Student: The target is nucleoid-associated protein Mmar10_0436: MKDLMGLMKQAQAMQQKMTEAQARLAETEVTGEAGAGLVRVVLTAKGDMVSIHVDKSLMDPDEPEILEDLLKAAHADARRKGEEAQQDIMKDAAGGLQLPPGMQMPF

The starting nanobody, numbered sequentially, is: QVQLVESGGGLVQAGDSLRLSCAASGRTSGTFIMGWFRQAPGKERERVASISRRGRITDYADSVKGRFTISRDNAKRTLYLQMNTLKPEDTAVYYCAALEGPDTAYWGQGTQVTVSS

Here is the predicted structure of the unmutated complex.
């Protein structure tokens, strides 16, 4: 009973930390850039698209590949920064938890 | 592989004009998307103006619209910035940039523009 109740309390604390971390991820924004900043992509740390900025000089209908390539590069840059923010947020969330031996973080 | 050299900066008074030039040289001196950027002390570098490969499409920062004109002469491999009605707020180091690809940008060393009252 007490050993099981102790495990349940630890599981509840872990679940609350996970919920708080997920909220922080949704509120944290990162900006990826490409083409000297002529393209910028903003994502949340969860990877949701917030905004895109594209310089008008890239809007040439005869050469759409330039804009397409820069968008892919800016998105990749934003994804990398978002993953770094995610790791930092998850490390902070894990820092107050004591895990039983052999137990891994669920995220 | 590409070298960019800015020229035409200097000290001027408010209301004056300056024309900046950026000469491109190197093995691949083809057509690039190009732009002028500036950085004042303690501030982030900002895009001032940009121009498409063939020069037909331009964009400007709001702070310079109607006062600055970007242009290019591809036969001379030169980019220009005509700066009219200069203000003290335009004081910065001005940089030329050229985009060869999504991850490749070439930058010049910059030219100082100082606008006094």
């Amino acid at each position: 009973m007490k050993d099981l109740m102790g495990l349940m309390k630890q599981a509840q604390a872990m679940q609350q930390k996970m919920t708080e971390a997920q909220a922080r991820l949704a509120e944290t924004e990162v900006t990826g850039e490409a083409g000297a900043g002529l393209v910028r992509v903003v994502l949340t740390a969860k990877g949701d698209m917030v905004s895109i900025h594209v310089d008008k000089s890239l809007m040439d209908p005869d050469e759409p590949e330039i804009l397409e390539d820069l968008l892919k590069a800016a998105h990749a840059d934003a994804r990398r920064k978002g993953e770094e923010a995610q790791q930092d947020i998850m490390k902070d969330a894990a820092g107050g938890l004591q895990l039983p031996p052999g137990m891994q973080m669920p995220f | 592989q590409v070298q960019l050299v800015e020229s035409g900066g200097g000290l001027v008074q408010a209301g004056d004009s300056l024309r900046l030039s950026c000469a491109a040289s190197g093995r691949t001196s083809g057509t690039f998307i190009m732009g002028w950027f500036r950085q004042a002390p303690g501030k982030e570098r900002e895009r001032v103006a940009s121009i498409s490969r063939r020069g037909r499409i331009t964009d400007y920062a709001d702070s310079v619209k109607g006062r600055f004109t970007i242009s290019r002469d591809n036969a001379k491999r030169t980019l220009y910035l005509q700066m009219n009605t200069l203000k003290p707020e335009d004081t910065a180091v001005y940089y030329c940039a050229a985009l060869e690809g999504p991850d490749t940008a070439y930058w010049g060393q910059g030219t100082q523009v100082t606008v006094s009252s």

Tutor: All structures and binding changes here are computed predictions, not measurements.

Student: Is predicted binding better after L99F with G101Y?

Tutor: No, it's far worse. In CDR3, Leu99 rests against target Gly35, and Gly101 grazes target Leu70. Two aromatic rings may crowd this spot, but the mutant has no reliable placement, and neither substitution is isolated.

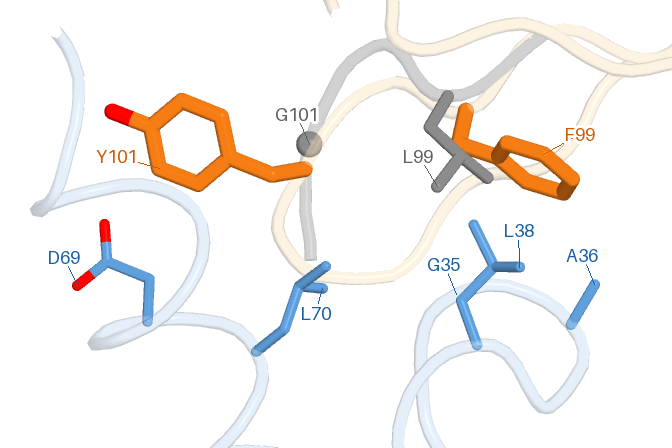
L99F and G101Y near target Gly35 and Leu70, with old side chains gray, new ones orange and target residues blue. Here and below, any dashes link polar atoms that lie close in one sampled model; a bond that most other predictions lack is treated as absent in the text.

Student: Would S52L be expected to mature affinity?

Tutor: No, it sharply erodes predicted affinity. Ser52 in CDR2 only brushes target Ser57. Leucine leaves the binding arrangement uncertain, perhaps because a greasy branch suits these polar surroundings poorly.

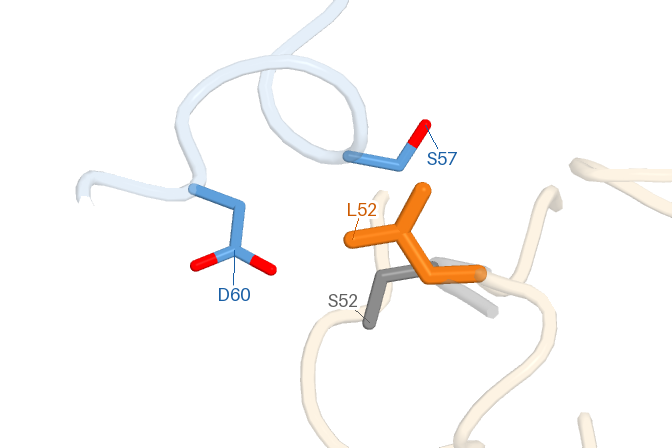
S52L near target Ser57 and Asp60.

Student: What's the predicted effect of S50G?

Tutor: Negative. Ser50 in CDR2 hydrogen-bonds to target Asp55 and Ser57. Glycine lacks the hydroxyl, which probably explains why no convincing complex emerges.

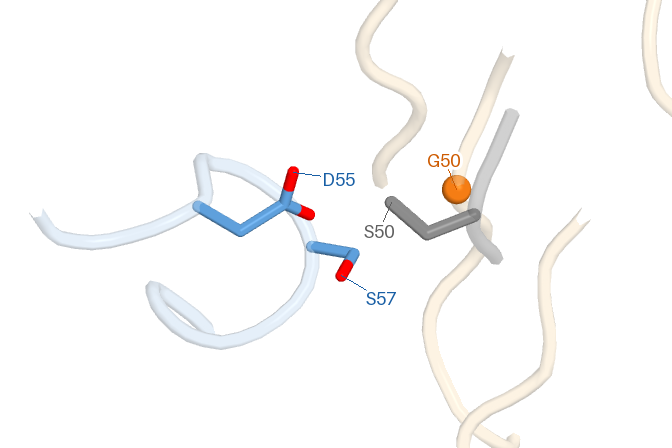
S50G near target Asp55 and Ser57.

Student: Is D59E with L99Q a modelled gain, loss or neutral?

Tutor: A large loss. Asp59 in CDR2 hydrogen-bonds to the backbone of target Lys56, despite lying near the like-charged target Asp55. Glutamate lengthens that side chain, while glutamine makes binder position 99 polar. Either could be responsible for the now uncertain fit.

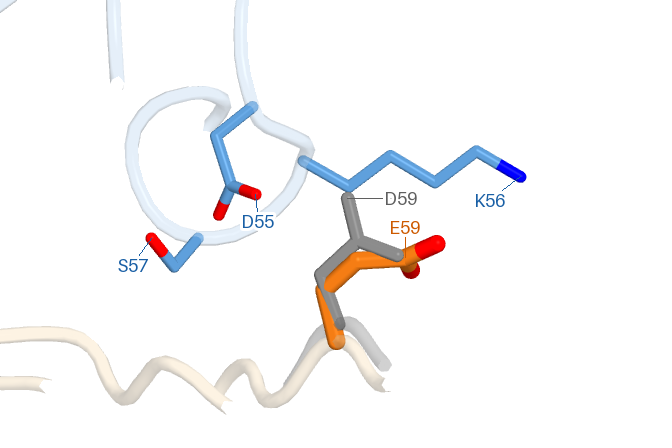
D59E near target Asp55, Lys56 and Ser57.

Student: Is I57N predicted to bind more strongly than the current lead?

Tutor: No, about equally. Ile57 in CDR2 leans on target Ser57 and Asp60. Asparagine keeps the former, drops the latter and hydrogen-bonds to the backbone of target Met59, apparently an even trade.

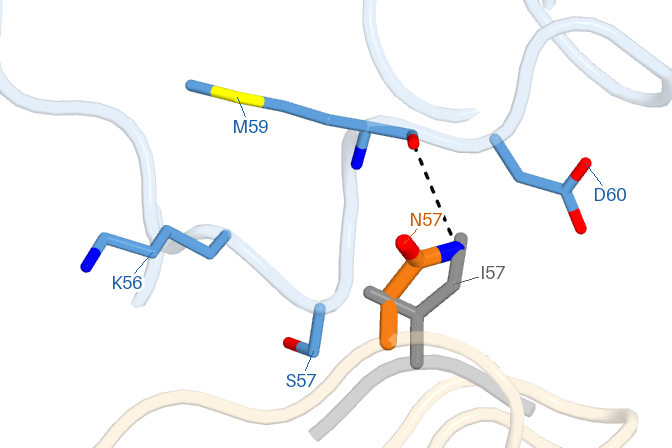
I57N near target Ser57, Met59 and Asp60.

Student: Does I51L with D59Q improve computed binding?

Tutor: No, it's worse. Either residue at CDR2 position 51 merely skims target Ser57. Gln59 removes the charge repulsion with target Asp55 but loses the bond to target Lys56's backbone. That bond may matter more, though neighbouring contacts shift too.

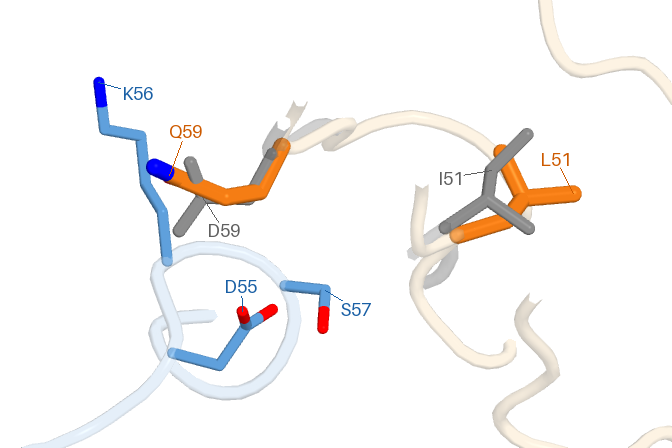
D59Q and I51L near target Asp55, Lys56 and Ser57.

Student: Does D59P mature affinity in the model?

Tutor: No, predicted affinity falls steeply, with no dependable docking. Proline cannot replace Asp59's hydrogen bond to target Lys56, and its ring may distort the binder's backbone.

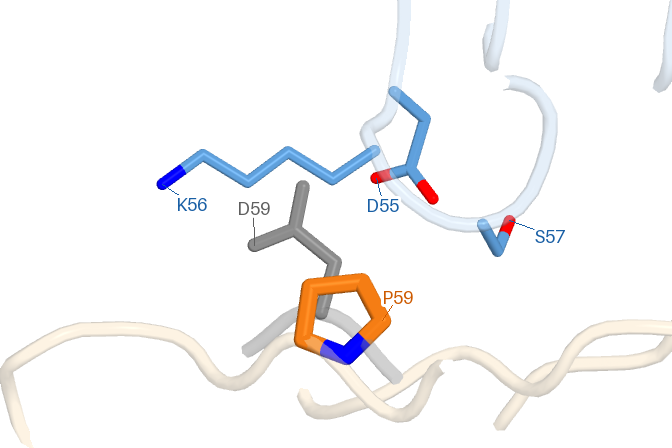
D59P near target Asp55 and Lys56.

Student: What's the computed effect of L99E with P102N?

Tutor: Strongly negative, and the complex is poorly defined. Leu99 meets target Gly35, while Pro102 in CDR3 lies against target Asp69 and Leu70. Both nonpolar side chains become polar, plausibly spoiling that packing, but their effects can't be separated.

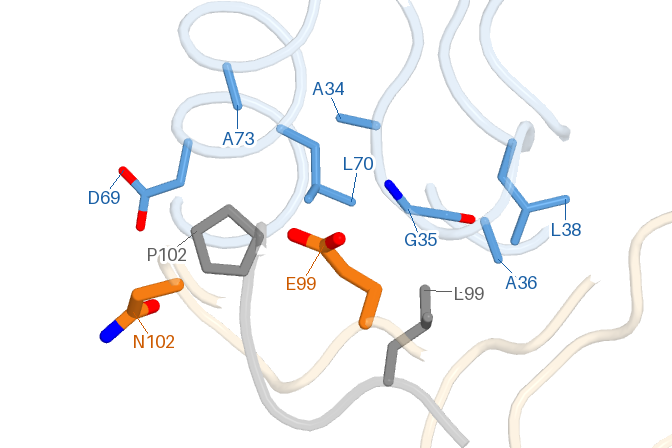
L99E and P102N near target Gly35, Asp69 and Leu70.

Student: How would you label P102V for predicted binding?

Tutor: Neutral. Valine keeps proline's contacts with Asp69 and Leu70 on the target's helix, suggesting that another compact nonpolar side chain can serve.

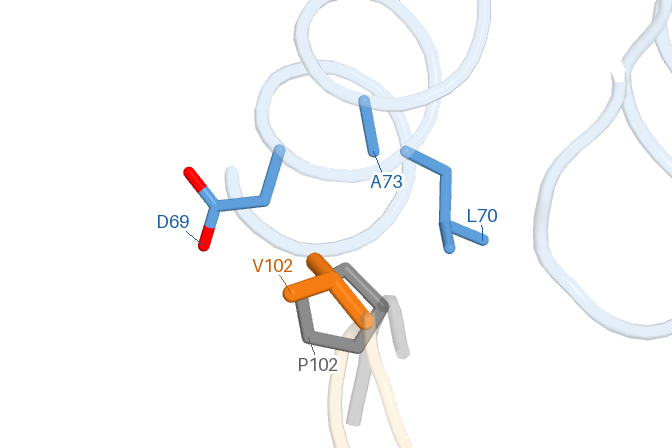
P102V near target Asp69 and Leu70.

Student: Is D59S expected to be a stronger binder than the current lead?

Tutor: No, roughly equivalent. Serine gives up the backbone bond to target Lys56 but hydrogen-bonds to target Asp55, which aspartate repelled. One short polar link seems to replace another. The starting design remains the lead.

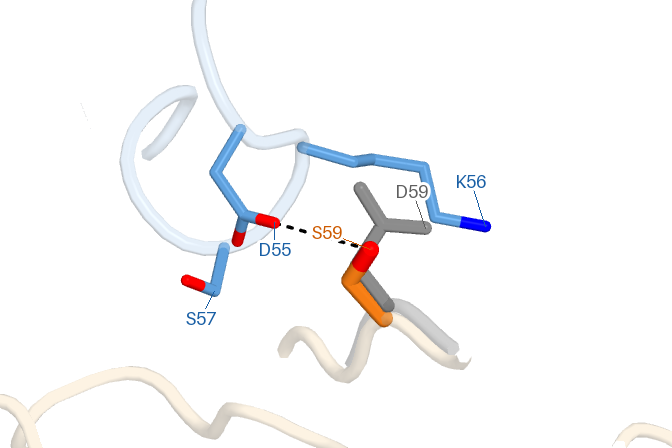
D59S near target Asp55 and Lys56.

Student: Is modelled binding better after T58V with D59Y?

Tutor: No, much worse, and the placement is unclear. Thr58 in CDR2 has only a glancing contact with target Lys56. Tyrosine may be too bulky for Asp59's spot, though valine could contribute.

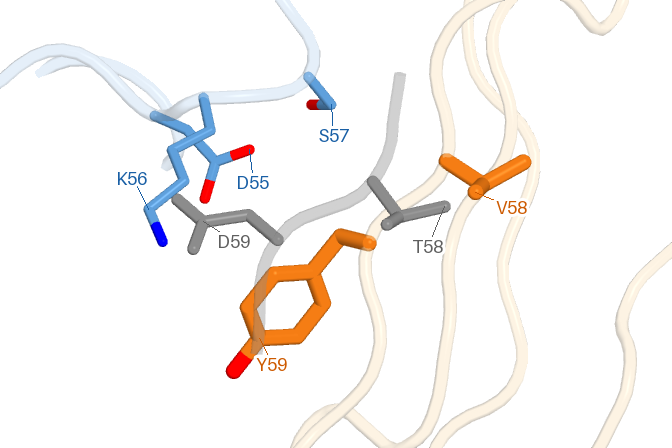
D59Y and T58V near target Asp55 and Lys56.

Student: Would D59R count as affinity-maturing in the predictions?

Tutor: No, it erodes predicted affinity severely, leaving no trustworthy arrangement. Arginine could in principle pair with target Asp55, but it is long, and target Lys56 is also positive. Binder position 59 seems to need a short hydrogen-bonding side chain.

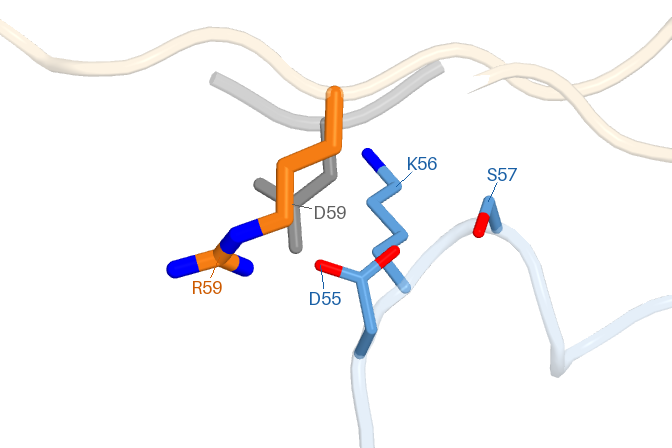
D59R near target Asp55 and Lys56.

Student: What effect is predicted for I51G with R53S?

Tutor: Negative, with an unresolved fit. Arg53 in CDR2 forms a salt bridge with target Glu63 and contacts target Ile66, which serine probably can't reach. Ile51 hardly meets the target, but glycine there could loosen the nanobody's own structure.

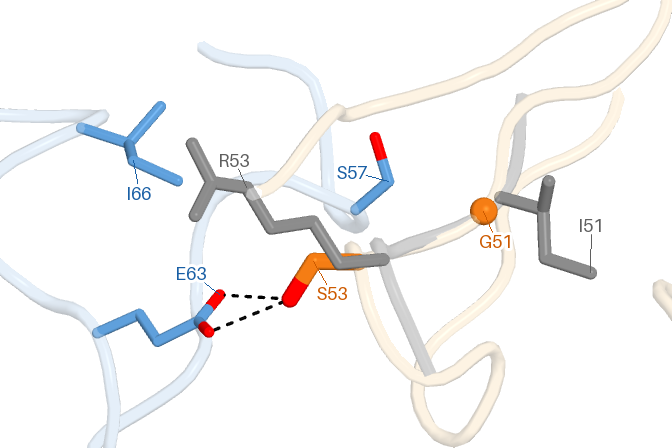
R53S and I51G near target Ser57, Glu63 and Ile66.

Student: Is S52Q a computed gain, loss or neutral?

Tutor: A gain. Where serine only brushed target Ser57, glutamine nestles against it and hydrogen-bonds to its backbone, which leucine's side chain cannot do. Phe32 in CDR1 also settles onto target Leu58, Ile66 and Leu70. These additions seem to outweigh losing Arg53's salt bridge and Ile57's contact with target Asp60. This mutant becomes the current lead.

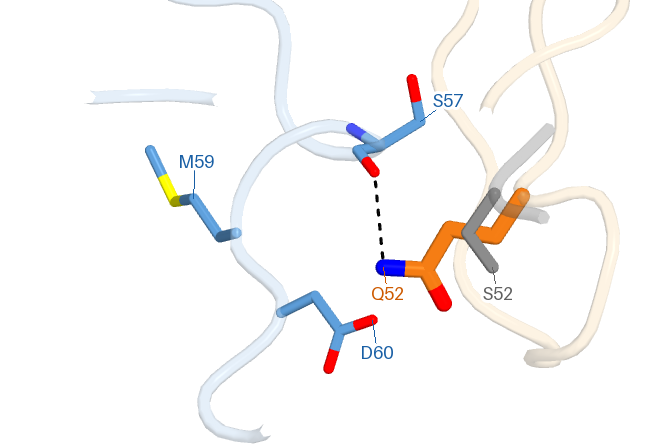
S52Q near target Ser57, Met59 and Asp60.

Student: Is I33V with Q52N predicted to be stronger than that lead?

Tutor: Yes, stronger. In CDR1, Ile33 touches target Leu38, Ser57 and Leu58, while the smaller valine keeps only Ser57. Asn52 trades glutamine's backbone bond for one to target Asp60. Binder Arg53 regains its salt bridge with target Glu63, and binder Arg54 forms one with target Asp62. Better pairing with this acidic loop may explain the gain, though neither substitution earns credit alone. Both carry forward.

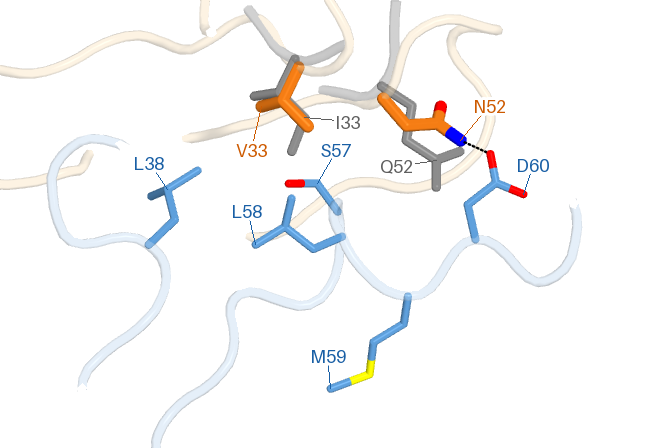
I33V and Q52N near target Leu38, Ser57, Leu58 and Asp60.

Student: Is predicted binding better after N52S with T104K?

Tutor: No, far worse. Ser52 loses the bond to target Asp60, and binder Phe32 leaves its hydrophobic patch. CDR3 position 104 makes no lasting target contact either way, so I suspect the serine, without ruling out the lysine.

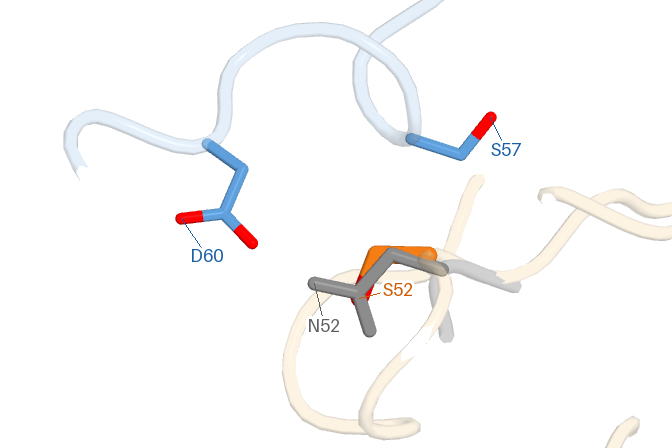
N52S near target Ser57 and Asp60.

Student: Would F32I with P102A be expected to mature affinity?

Tutor: No, predicted affinity drops. Ile32 keeps target Ile66 but loses Leu58 and Leu70. Ala102 retains the lead's backbone hydrogen bond with target Gly35 but loses proline's contacts with target Leu70 and Ala73. Together, the smaller side chains probably cover too little hydrophobic surface.

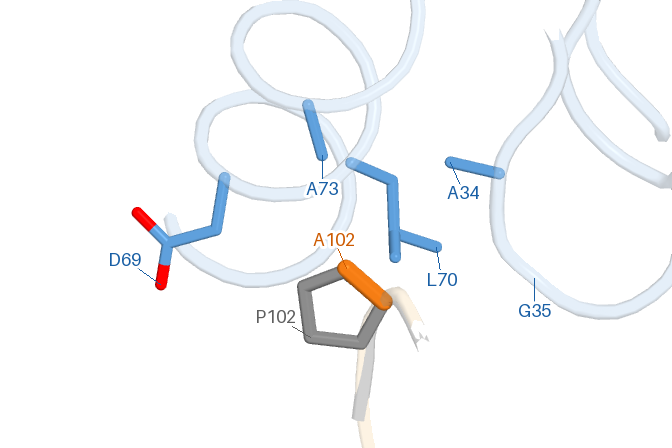
P102A near target Gly35, Leu70 and Ala73.

Student: What's the modelled effect of S50G on the current lead?

Tutor: Negative. Both hydrogen bonds, to target Asp55 and Ser57, disappear, leaving only a faint touch on Ser57. The hydroxyl appears to matter in both backgrounds.

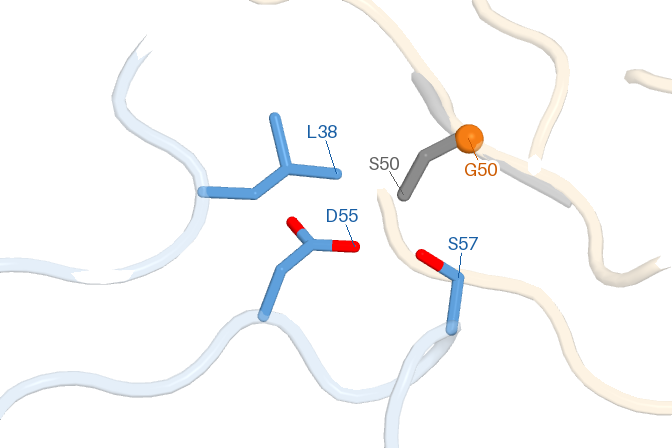
S50G near target Leu38, Asp55 and Ser57.

Student: Which design comes out best overall?

Tutor: The one carrying I33V and S52N relative to the start. It is predicted to bind far better, with moderate confidence in its interface: QVQLVESGGGLVQAGDSLRLSCAASGRTSGTFVMGWFRQAPGKERERVASINRRGRITDYADSVKGRFTISRDNAKRTLYLQMNTLKPEDTAVYYCAALEGPDTAYWGQGTQVTVSS

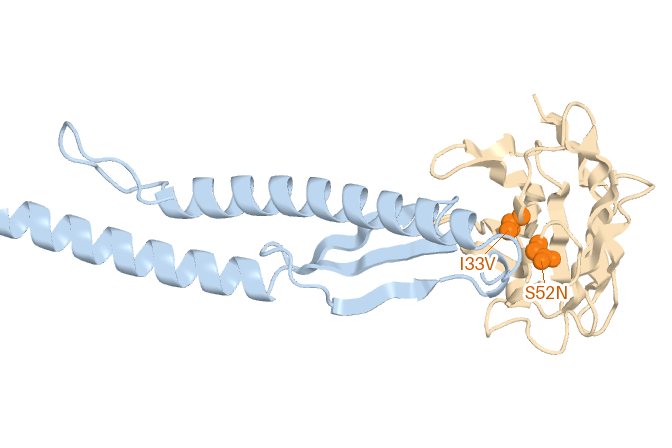
The final complex, with the target pale blue, the binder pale orange and side chains that differ from the start as orange spheres.

Student: What does this target want from a binder?

Tutor: The predictions favor polar partners along the target's stretch from Asp55 to Glu63. On the binder, that means a hydroxyl at 50, an amide at 52, a short hydrogen-bonding residue at 59, and arginines at 47, 53 and 54 facing the acidic side chains.

They also favor nonpolar cover. Binder Phe32 spans target Leu58, Ile66 and Leu70, and Pro102 meets target Leu70 and Ala73. Binder Leu99, Phe37 and Trp107 cover the target's patch of Gly35, Ala36 and Leu38.

Binder position 57 tolerates asparagine and 102 valine, at least in the starting design. The predictions argue against glycine at 50, leucine at 52, and proline or long side chains at 59. Replacing Leu99 or shrinking Phe32 also looks risky, although those substitutions appear only in pairs.